# Fitting a minibinder to a DUF6794 protein

The starting design is a helical minibinder of 92 residues that rests its second and third helices against a DUF6794 domain-containing protein from Capnocytophaga.

Target sequence: MKKEKPKNLTECIQMLDKNLKKQDKEYLKTLTEDEFFMESHFTLGMGIRNEWIRNGNPELVKFFLDQGVKHPDDMSAMILTSYYRYLTNSND

Starting design: SIFEEYIKQLKEKRKELKKILKILNKADDSETTRLLKLYIKNMLSAINTVIEFLKDNLDAADDDDFKEIKKKAKNNFDDISRDFEKLLKLVQ

Computed backbone of the complex, before any changes:
């Protein structure tokens, strides 16, 4: 089965939202942004780095490089922070 | 094999992280301490996952046909090791 990997930040957010269970999303919404990062960096973040950054669509990496974001840790941090803000703003 | 060496080092890091977590559990309940505990717990969870991945793939360590598994193993080990060293500097 073909599964496209995300090409940009919007697709990253959509795929994270699709792949997380409702209970997990509700728990994550109870966290502060810093808590969310601390709880996700080595779990969701490691998956993002492996599957979307190191072995992913080069357009996503180019997007980050063009913005001056060079380290995979910083790329995954921006993806996770953007998703957290999407999650918490969708309640507003 | 290199995977067995990764497992040995990850087990040593796990032991040290558990010691740090015990110290932090006795410390003041500051925001900084709470965030450090969450970070350590997330790293411990990732260490356990990576150890199991390495154990499940021990045969791949010396096999040229398994480049993607070897790359993933190295990347995950390096991710954890880098942040483990940063953590040691923070708790000095």
């Amino acid at each position: 089965m073909k599964k496209e990997k995300p090409k940009n930040l919007t697709e990253c957010i959509q795929m994270l939202d699709k792949n997380l269970k409702k209970q997990d999303k509700e728990y994550l919404k109870t966290l502060t942004e810093d808590e969310f990062f601390m709880e996700s960096h080595f779990t969701l973040g490691m998956g993002i780095r492996n599957e979307w950054i190191r072995n992913g669509n080069p357009e996503l990496v180019k997007f980050f490089l063009d913005q001056g974001v060079k380290h995979p840790d910083d790329m995954s941090a921006m993806i996770l922070t953007s998703y957290y803000r999407y999650l918490t703003n969708s309640n507003d | 094999s290199i995977f067995e060496e990764y497992i040995k080092q990850l087990k040593e890091k796990r032991k040290e992280l558990k010691k740090i977590l015990k110290i932090l559990n006795k410390a003041d309940d500051s925001e900084t301490t709470r965030l450090l505990k969450l970070y350590i717990k997330n790293m411990l969870s990732a260490i356990n996952t990576v150890i199991e991945f390495l154990k499940d793939n021990l045969d791949a360590a010396d096999d040229d046909d398994f480049k993607e598994i070897k790359k993933k193993a190295k990347n995950n080990f390096d991710d954890i090791s880098r942040d483990f060293e940063k953590l040691l500097k923070l708790v000095q």

Binder helix 2 runs along the target from Asp34 to Thr43. Helix 3 meets the target's Met46, Asn50 and a charged patch made of Arg49, Arg54 and Asp73, and both helices touch target Phe42.

All structures and outcomes here are computed predictions, untested by experiment. Each design is made from the best one so far, called the template, and compared with it.

## Helix 3 and the charged patch

Problem: Binder Asp83 hydrogen-bonds to target His41, lies against Phe42 and sits near the negative Asp73. What does D83V do?

Solution: Predicted binding is stronger, and this design becomes the template. Val83 keeps only the Phe42 contact. Elsewhere, binder Leu38 gains contact with target Met38 and binder Arg82 with His71, while binder Asn42 loses its hydrogen bonds to the target backbone. Valine probably suits the aromatic ring and relieves repulsion from Asp73.

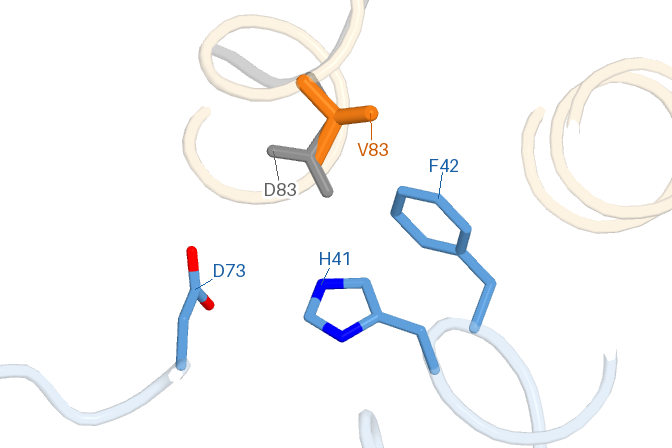
D83V, with the old side chain gray, the new one orange and target His41, Phe42 and Asp73 blue. Throughout, dashed lines are the polar contacts of just the one model drawn; a bond that most other predictions lack is treated as absent in the text.

Problem: Binder Val83 touches target Phe42. How does V83E fare?

Solution: Predicted affinity decreases. Glu83 hydrogen-bonds to target His41 and binder Lys86 pairs with Asp73, but binder Ile80 loses contact with Phe42. Returning a negative charge to the neighborhood of Asp73 likely outweighs the new bonds.

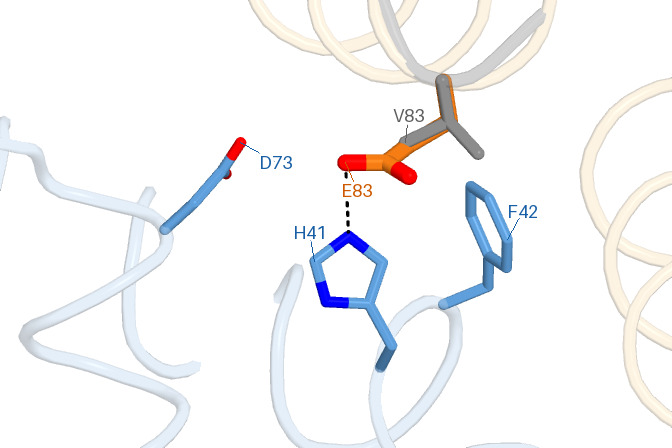
V83E beside target His41, Phe42 and Asp73.

Problem: Binder Glu68 grazes target Asn55. Binder Arg82 touches target His71 and forms a salt bridge with Asp73, close to the positive Arg49 and Arg54. What follows from E68D with R82Y?

Solution: The pair gives a predicted loss. Asp68 has no steady contact, and Tyr82 lies against His71 and Asp73 without a salt bridge. Packing shifts along both helices, and this design cannot separate the two changes.

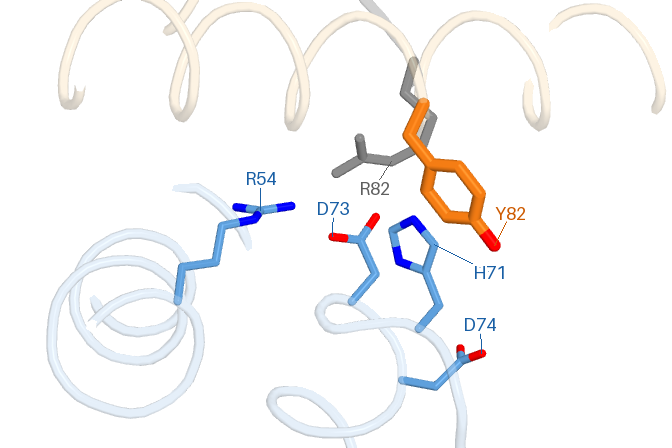
R82Y with target Arg54, His71, Asp73 and Asp74.

Problem: Binder Lys72 brushes target Asn50, while binder Asp79 forms salt bridges with Arg49 and Arg54. What about K72Y with D79W?

Solution: Predicted binding is far weaker, and the binder cannot be placed reliably. Losing the salt bridges is a plausible cause, though either bulky ring could contribute.

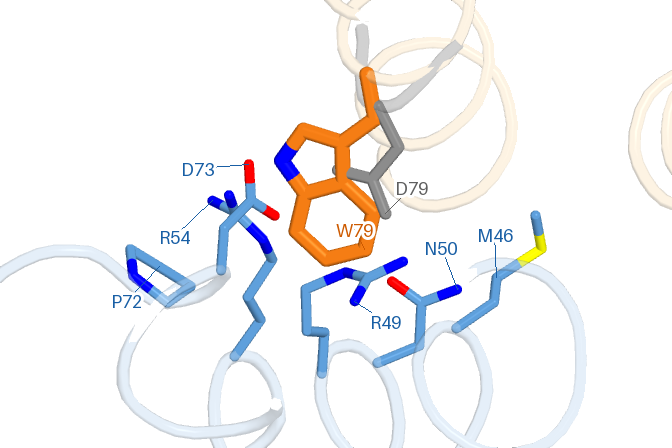
D79W among target Met46, Arg49, Asn50, Arg54, Pro72 and Asp73.

## Target Phe42 and its flanks

Problem: Binder Ile80 rests against target Phe42. What happens with I80A?

Solution: The predicted loss is large, leaving no dependable binding arrangement. Alanine is probably too short to fill the nonpolar space beside the ring.

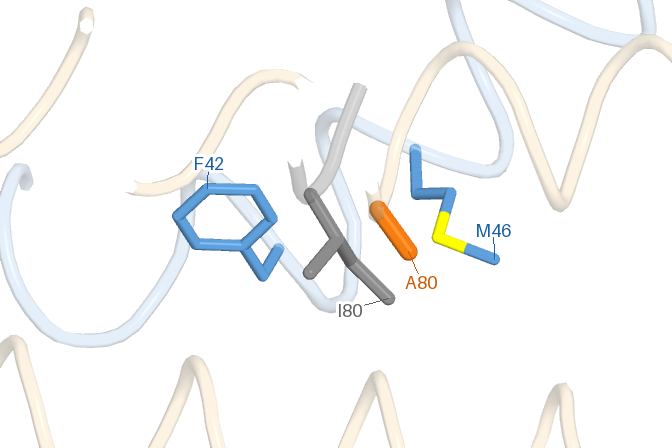
I80A near target Phe42 and Met46.

Problem: On binder helix 2, Leu38 lies against target Glu35 and Met38. How does L38Y compare?

Solution: Predicted affinity decreases sharply. The binder's position becomes uncertain, so contacts offer no explanation, but a rigid ring may not fit where leucine does.

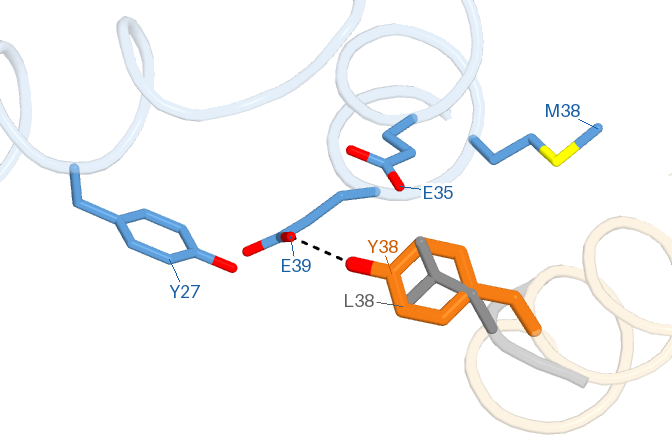
L38Y with target Tyr27, Glu35, Met38 and Glu39.

Problem: Binder Lys72 only just reaches target Asn50. What does K72L do?

Solution: It brings a predicted gain and joins D83V in the template. Leu72 settles against Asn50, perhaps because a compact nonpolar side chain offers a steadier surface than flexible, charged lysine.

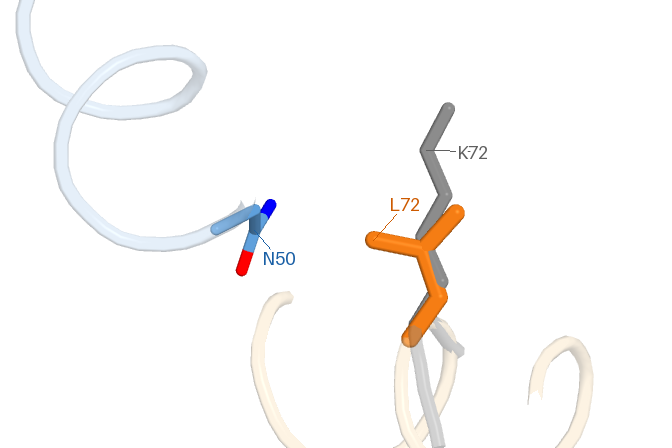
K72L beside target Asn50.

Problem: Binder Arg82 contacts target His71 and pairs with Asp73. What is the effect of R82S?

Solution: Predicted binding is much weaker, with no trustworthy placement of the binder. Serine probably lacks the reach to cover His71.

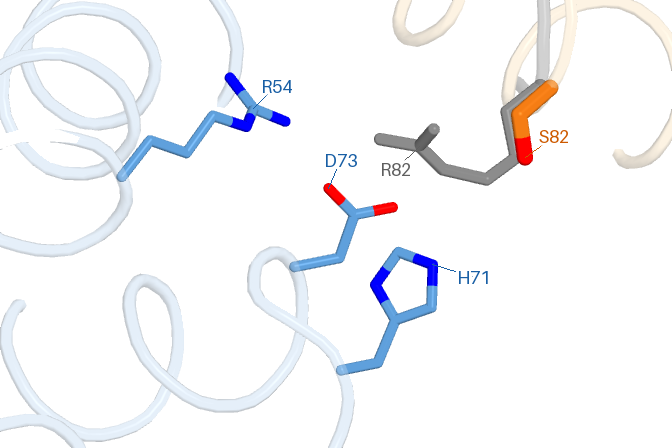
R82S laid onto the template's pose, with target Arg54, His71 and Asp73.

Problem: Binder Met43 leans on target Phe42. How does M43F fare?

Solution: A large predicted loss follows. Phe43 still touches Phe42, but binder Ile80 no longer does. The stiff ring may crowd a space that flexible methionine can share.

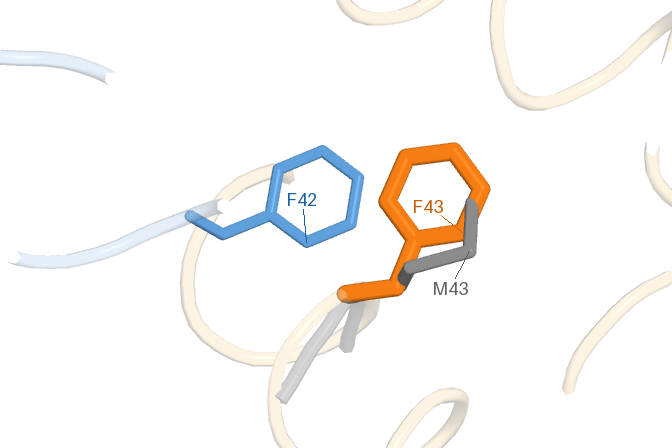
M43F next to target Phe42.

## Facing target Asn50 and the arginines

Problem: Binder Asn76 touches target Met46 and hydrogen-bonds to Asn50. What comes of N76W?

Solution: Predicted affinity decreases greatly. Trp76 retains the Met46 contact without the hydrogen bond, and binder Ile80 loses touch with Met46. The site seems to suit a small polar partner for Asn50.

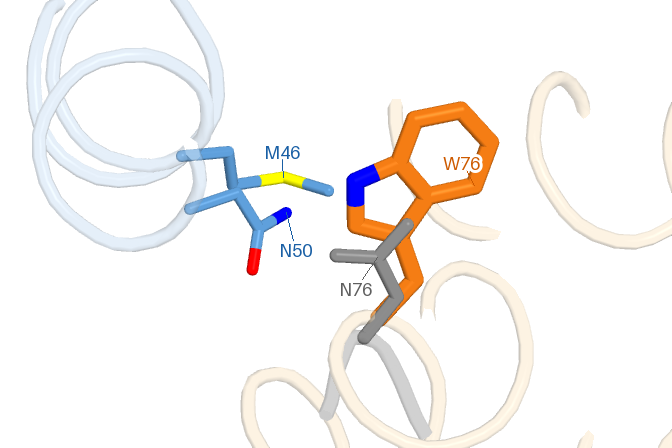
N76W with target Met46 and Asn50.

Problem: Binder Ala60 has no steady target contact, while Asn76 meets target Met46 and Asn50. What if A60D accompanies N76Y?

Solution: Predicted binding is far weaker. Asp60 stays off the interface, and Tyr76 touches both target residues without the hydrogen bond. Binder Asn75 bonds to Asn50 instead, and Ile80 again loses Met46. The resemblance to N76W points to tyrosine, although A60D is not tested alone.

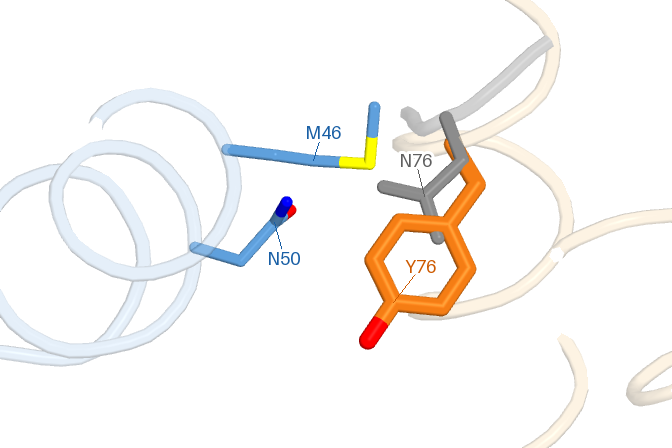
N76Y facing target Met46 and Asn50.

Problem: Binder Asp79 bridges target Arg49 and Arg54 but also lies near the negative Asp73. What does D79A do?

Solution: The result is a large predicted loss and an uncertain binding position. Attraction to the arginines apparently matters more than repulsion from Asp73.

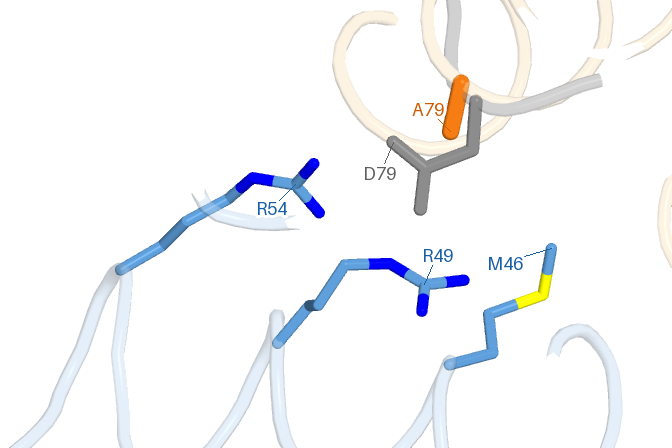
D79A laid onto the template's pose, with target Met46, Arg49 and Arg54.

Problem: D79R reverses the binder's charge beside the same target arginines and Asp73. How does it compare?

Solution: Predicted affinity decreases steeply, again without a reliable placement. Arginine could in principle pair with Asp73, but it gives up aspartate's salt bridges and probably repels Arg49 and Arg54.

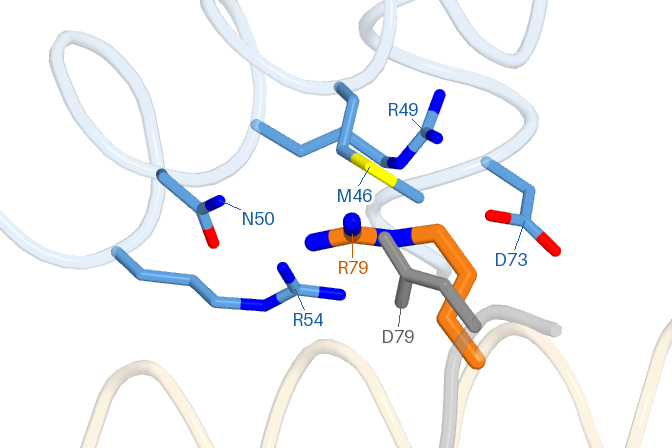
D79R laid onto the template's pose, with target Met46, Arg49, Asn50, Arg54 and Asp73.

Problem: Binder Leu72 rests on target Asn50, and binder Asn76 bonds to that residue while touching Met46. What happens with L72Y and N76I?

Solution: Together they make predicted binding much weaker. Tyr72 still meets Asn50 and Ile76 meets Met46, but the hydrogen bond and binder Ile80's contact with Met46 disappear. Every replacement of Asn76 shares these losses, which suggests a common cause without clearing L72Y.

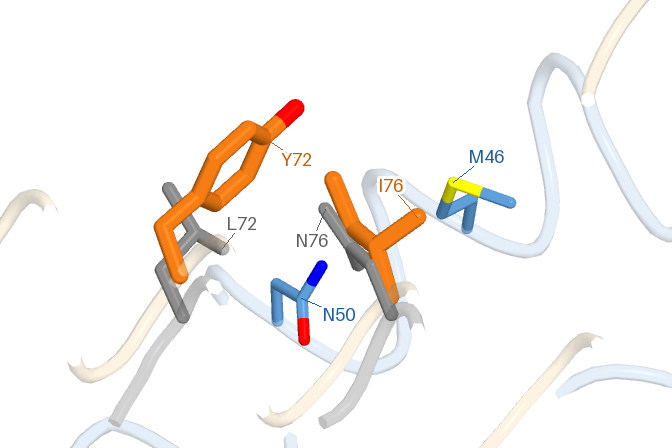
N76I and L72Y with target Met46 and Asn50.

## The middle of helix 2

Problem: Binder Tyr39 lies against target Met38, His41 and Phe42, and binder Asn42 touches target Glu39. What do Y39F and N42S do together?

Solution: Predicted affinity increases, and both changes enter the template. Phe39 keeps tyrosine's partners and Ser42 hydrogen-bonds to the backbone of Glu39, while binder Leu38 loses contact with Glu39. The new bond or the removal of a possibly buried hydroxyl could help, but neither change is isolated.

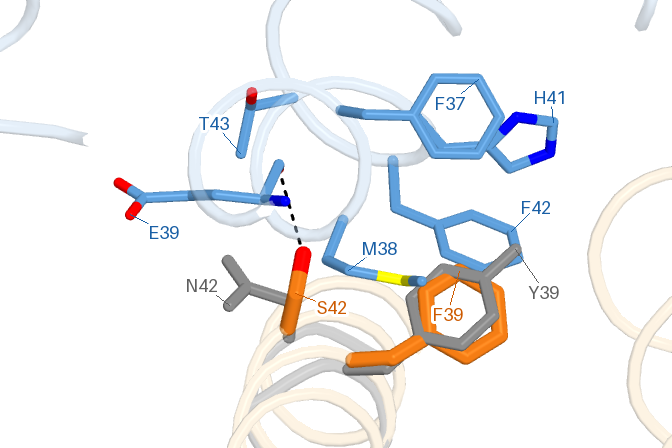
Y39F and N42S with target Phe37, Met38, Glu39, His41, Phe42 and Thr43.

## Along helix 3

Problem: Binder Ile80 sits against target Phe42. How does I80T fare?

Solution: It causes a large predicted loss. Thr80 only skims target Phe42 and Met46. As with alanine, the shorter side chain probably supplies too little nonpolar bulk.

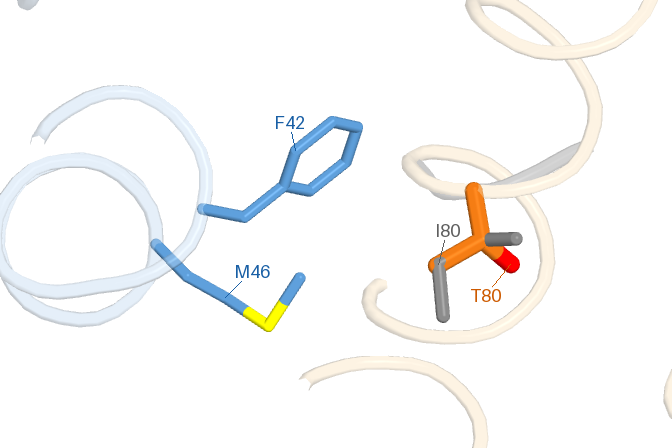
I80T near target Phe42 and Met46.

Problem: Binder Arg82 still touches target His71 and pairs with Asp73. What does R82Y do alone?

Solution: Predicted binding is about the same, and the template keeps arginine. Tyr82 holds His71 without the salt bridge, and binder Ile80 loses its Phe42 contact. Set beside R82S, this suggests that reach matters more than charge here. The earlier loss with E68D arose on a different template, so it cannot simply be blamed on that change.

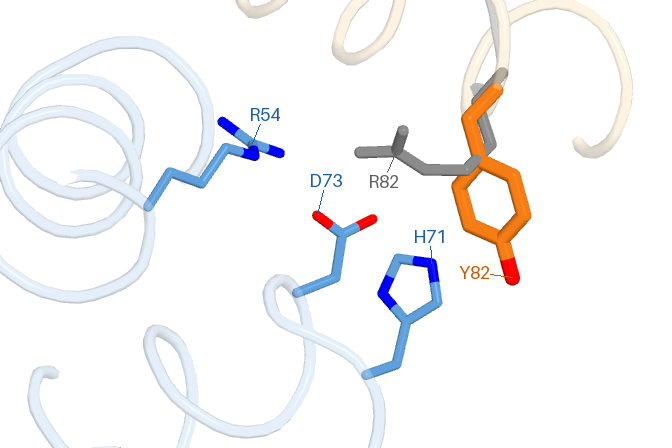
R82Y beside target Arg54, His71 and Asp73.

Problem: Binder Lys71 makes a glancing contact with target Arg54. What follows from K71T?

Solution: Predicted affinity is essentially unchanged, and the template keeps lysine. Thr71 has no steady target contact, so the original touch probably contributes little.

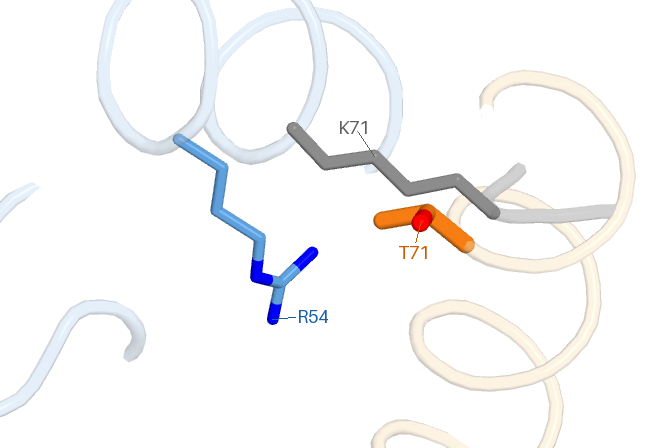
K71T with target Arg54.

Problem: Binder Leu72 lies against target Asn50. What is the effect of L72E?

Solution: Predicted binding is weaker. Glu72 makes no lasting contact, and binder Leu38 loses touch with target Met38. Like lysine, charged glutamate may prefer water to this surface.

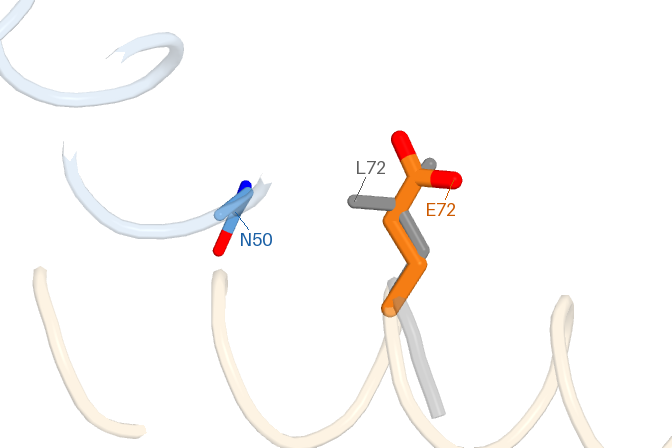
L72E with target Asn50.

## What this target wants

The best design carries D83V, K72L, Y39F and N42S. Its predicted binding is far stronger than the starting design's, and its interface is modelled with confidence.

Final design: SIFEEYIKQLKEKRKELKKILKILNKADDSETTRLLKLFIKSMLSAINTVIEFLKDNLDAADDDDFKEIKKLAKNNFDDISRVFEKLLKLVQ

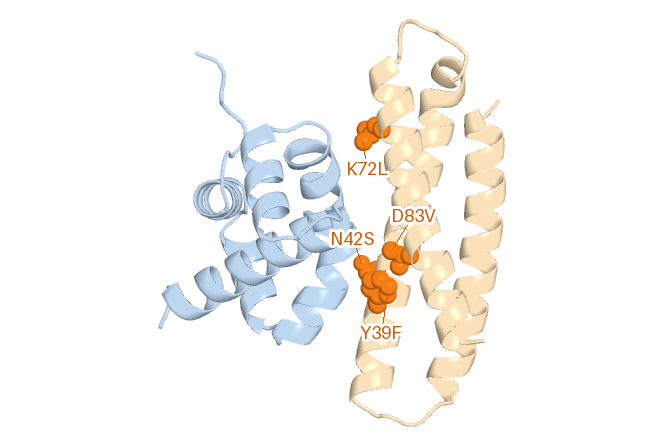
The final complex, with the target pale blue, the binder pale orange and side chains that differ from the start as orange spheres.

The predictions favor a closely fitted nonpolar cluster around target Phe42, built from binder Phe39, Met43, Ala46, Ile80 and Val83. Along helix 2, Leu35 and Leu38 cover target Met38, and Arg34 pairs with target Glu35. Binder Ser42, favored together with Phe39, bonds to the target backbone.

On helix 3, the predictions favor aspartate at 79 for target Arg49 and Arg54, asparagine at 76 to hydrogen-bond with Asn50, and leucine at 72 to rest against that same residue. Position 82 appears to need enough length to reach target His71, which arginine and tyrosine both provide.

The predictions argue against an acid at binder position 83, a charge at 72, removal of the acid at 79, short side chains at 80 or 82, and aromatic rings at 38, 43 or 76.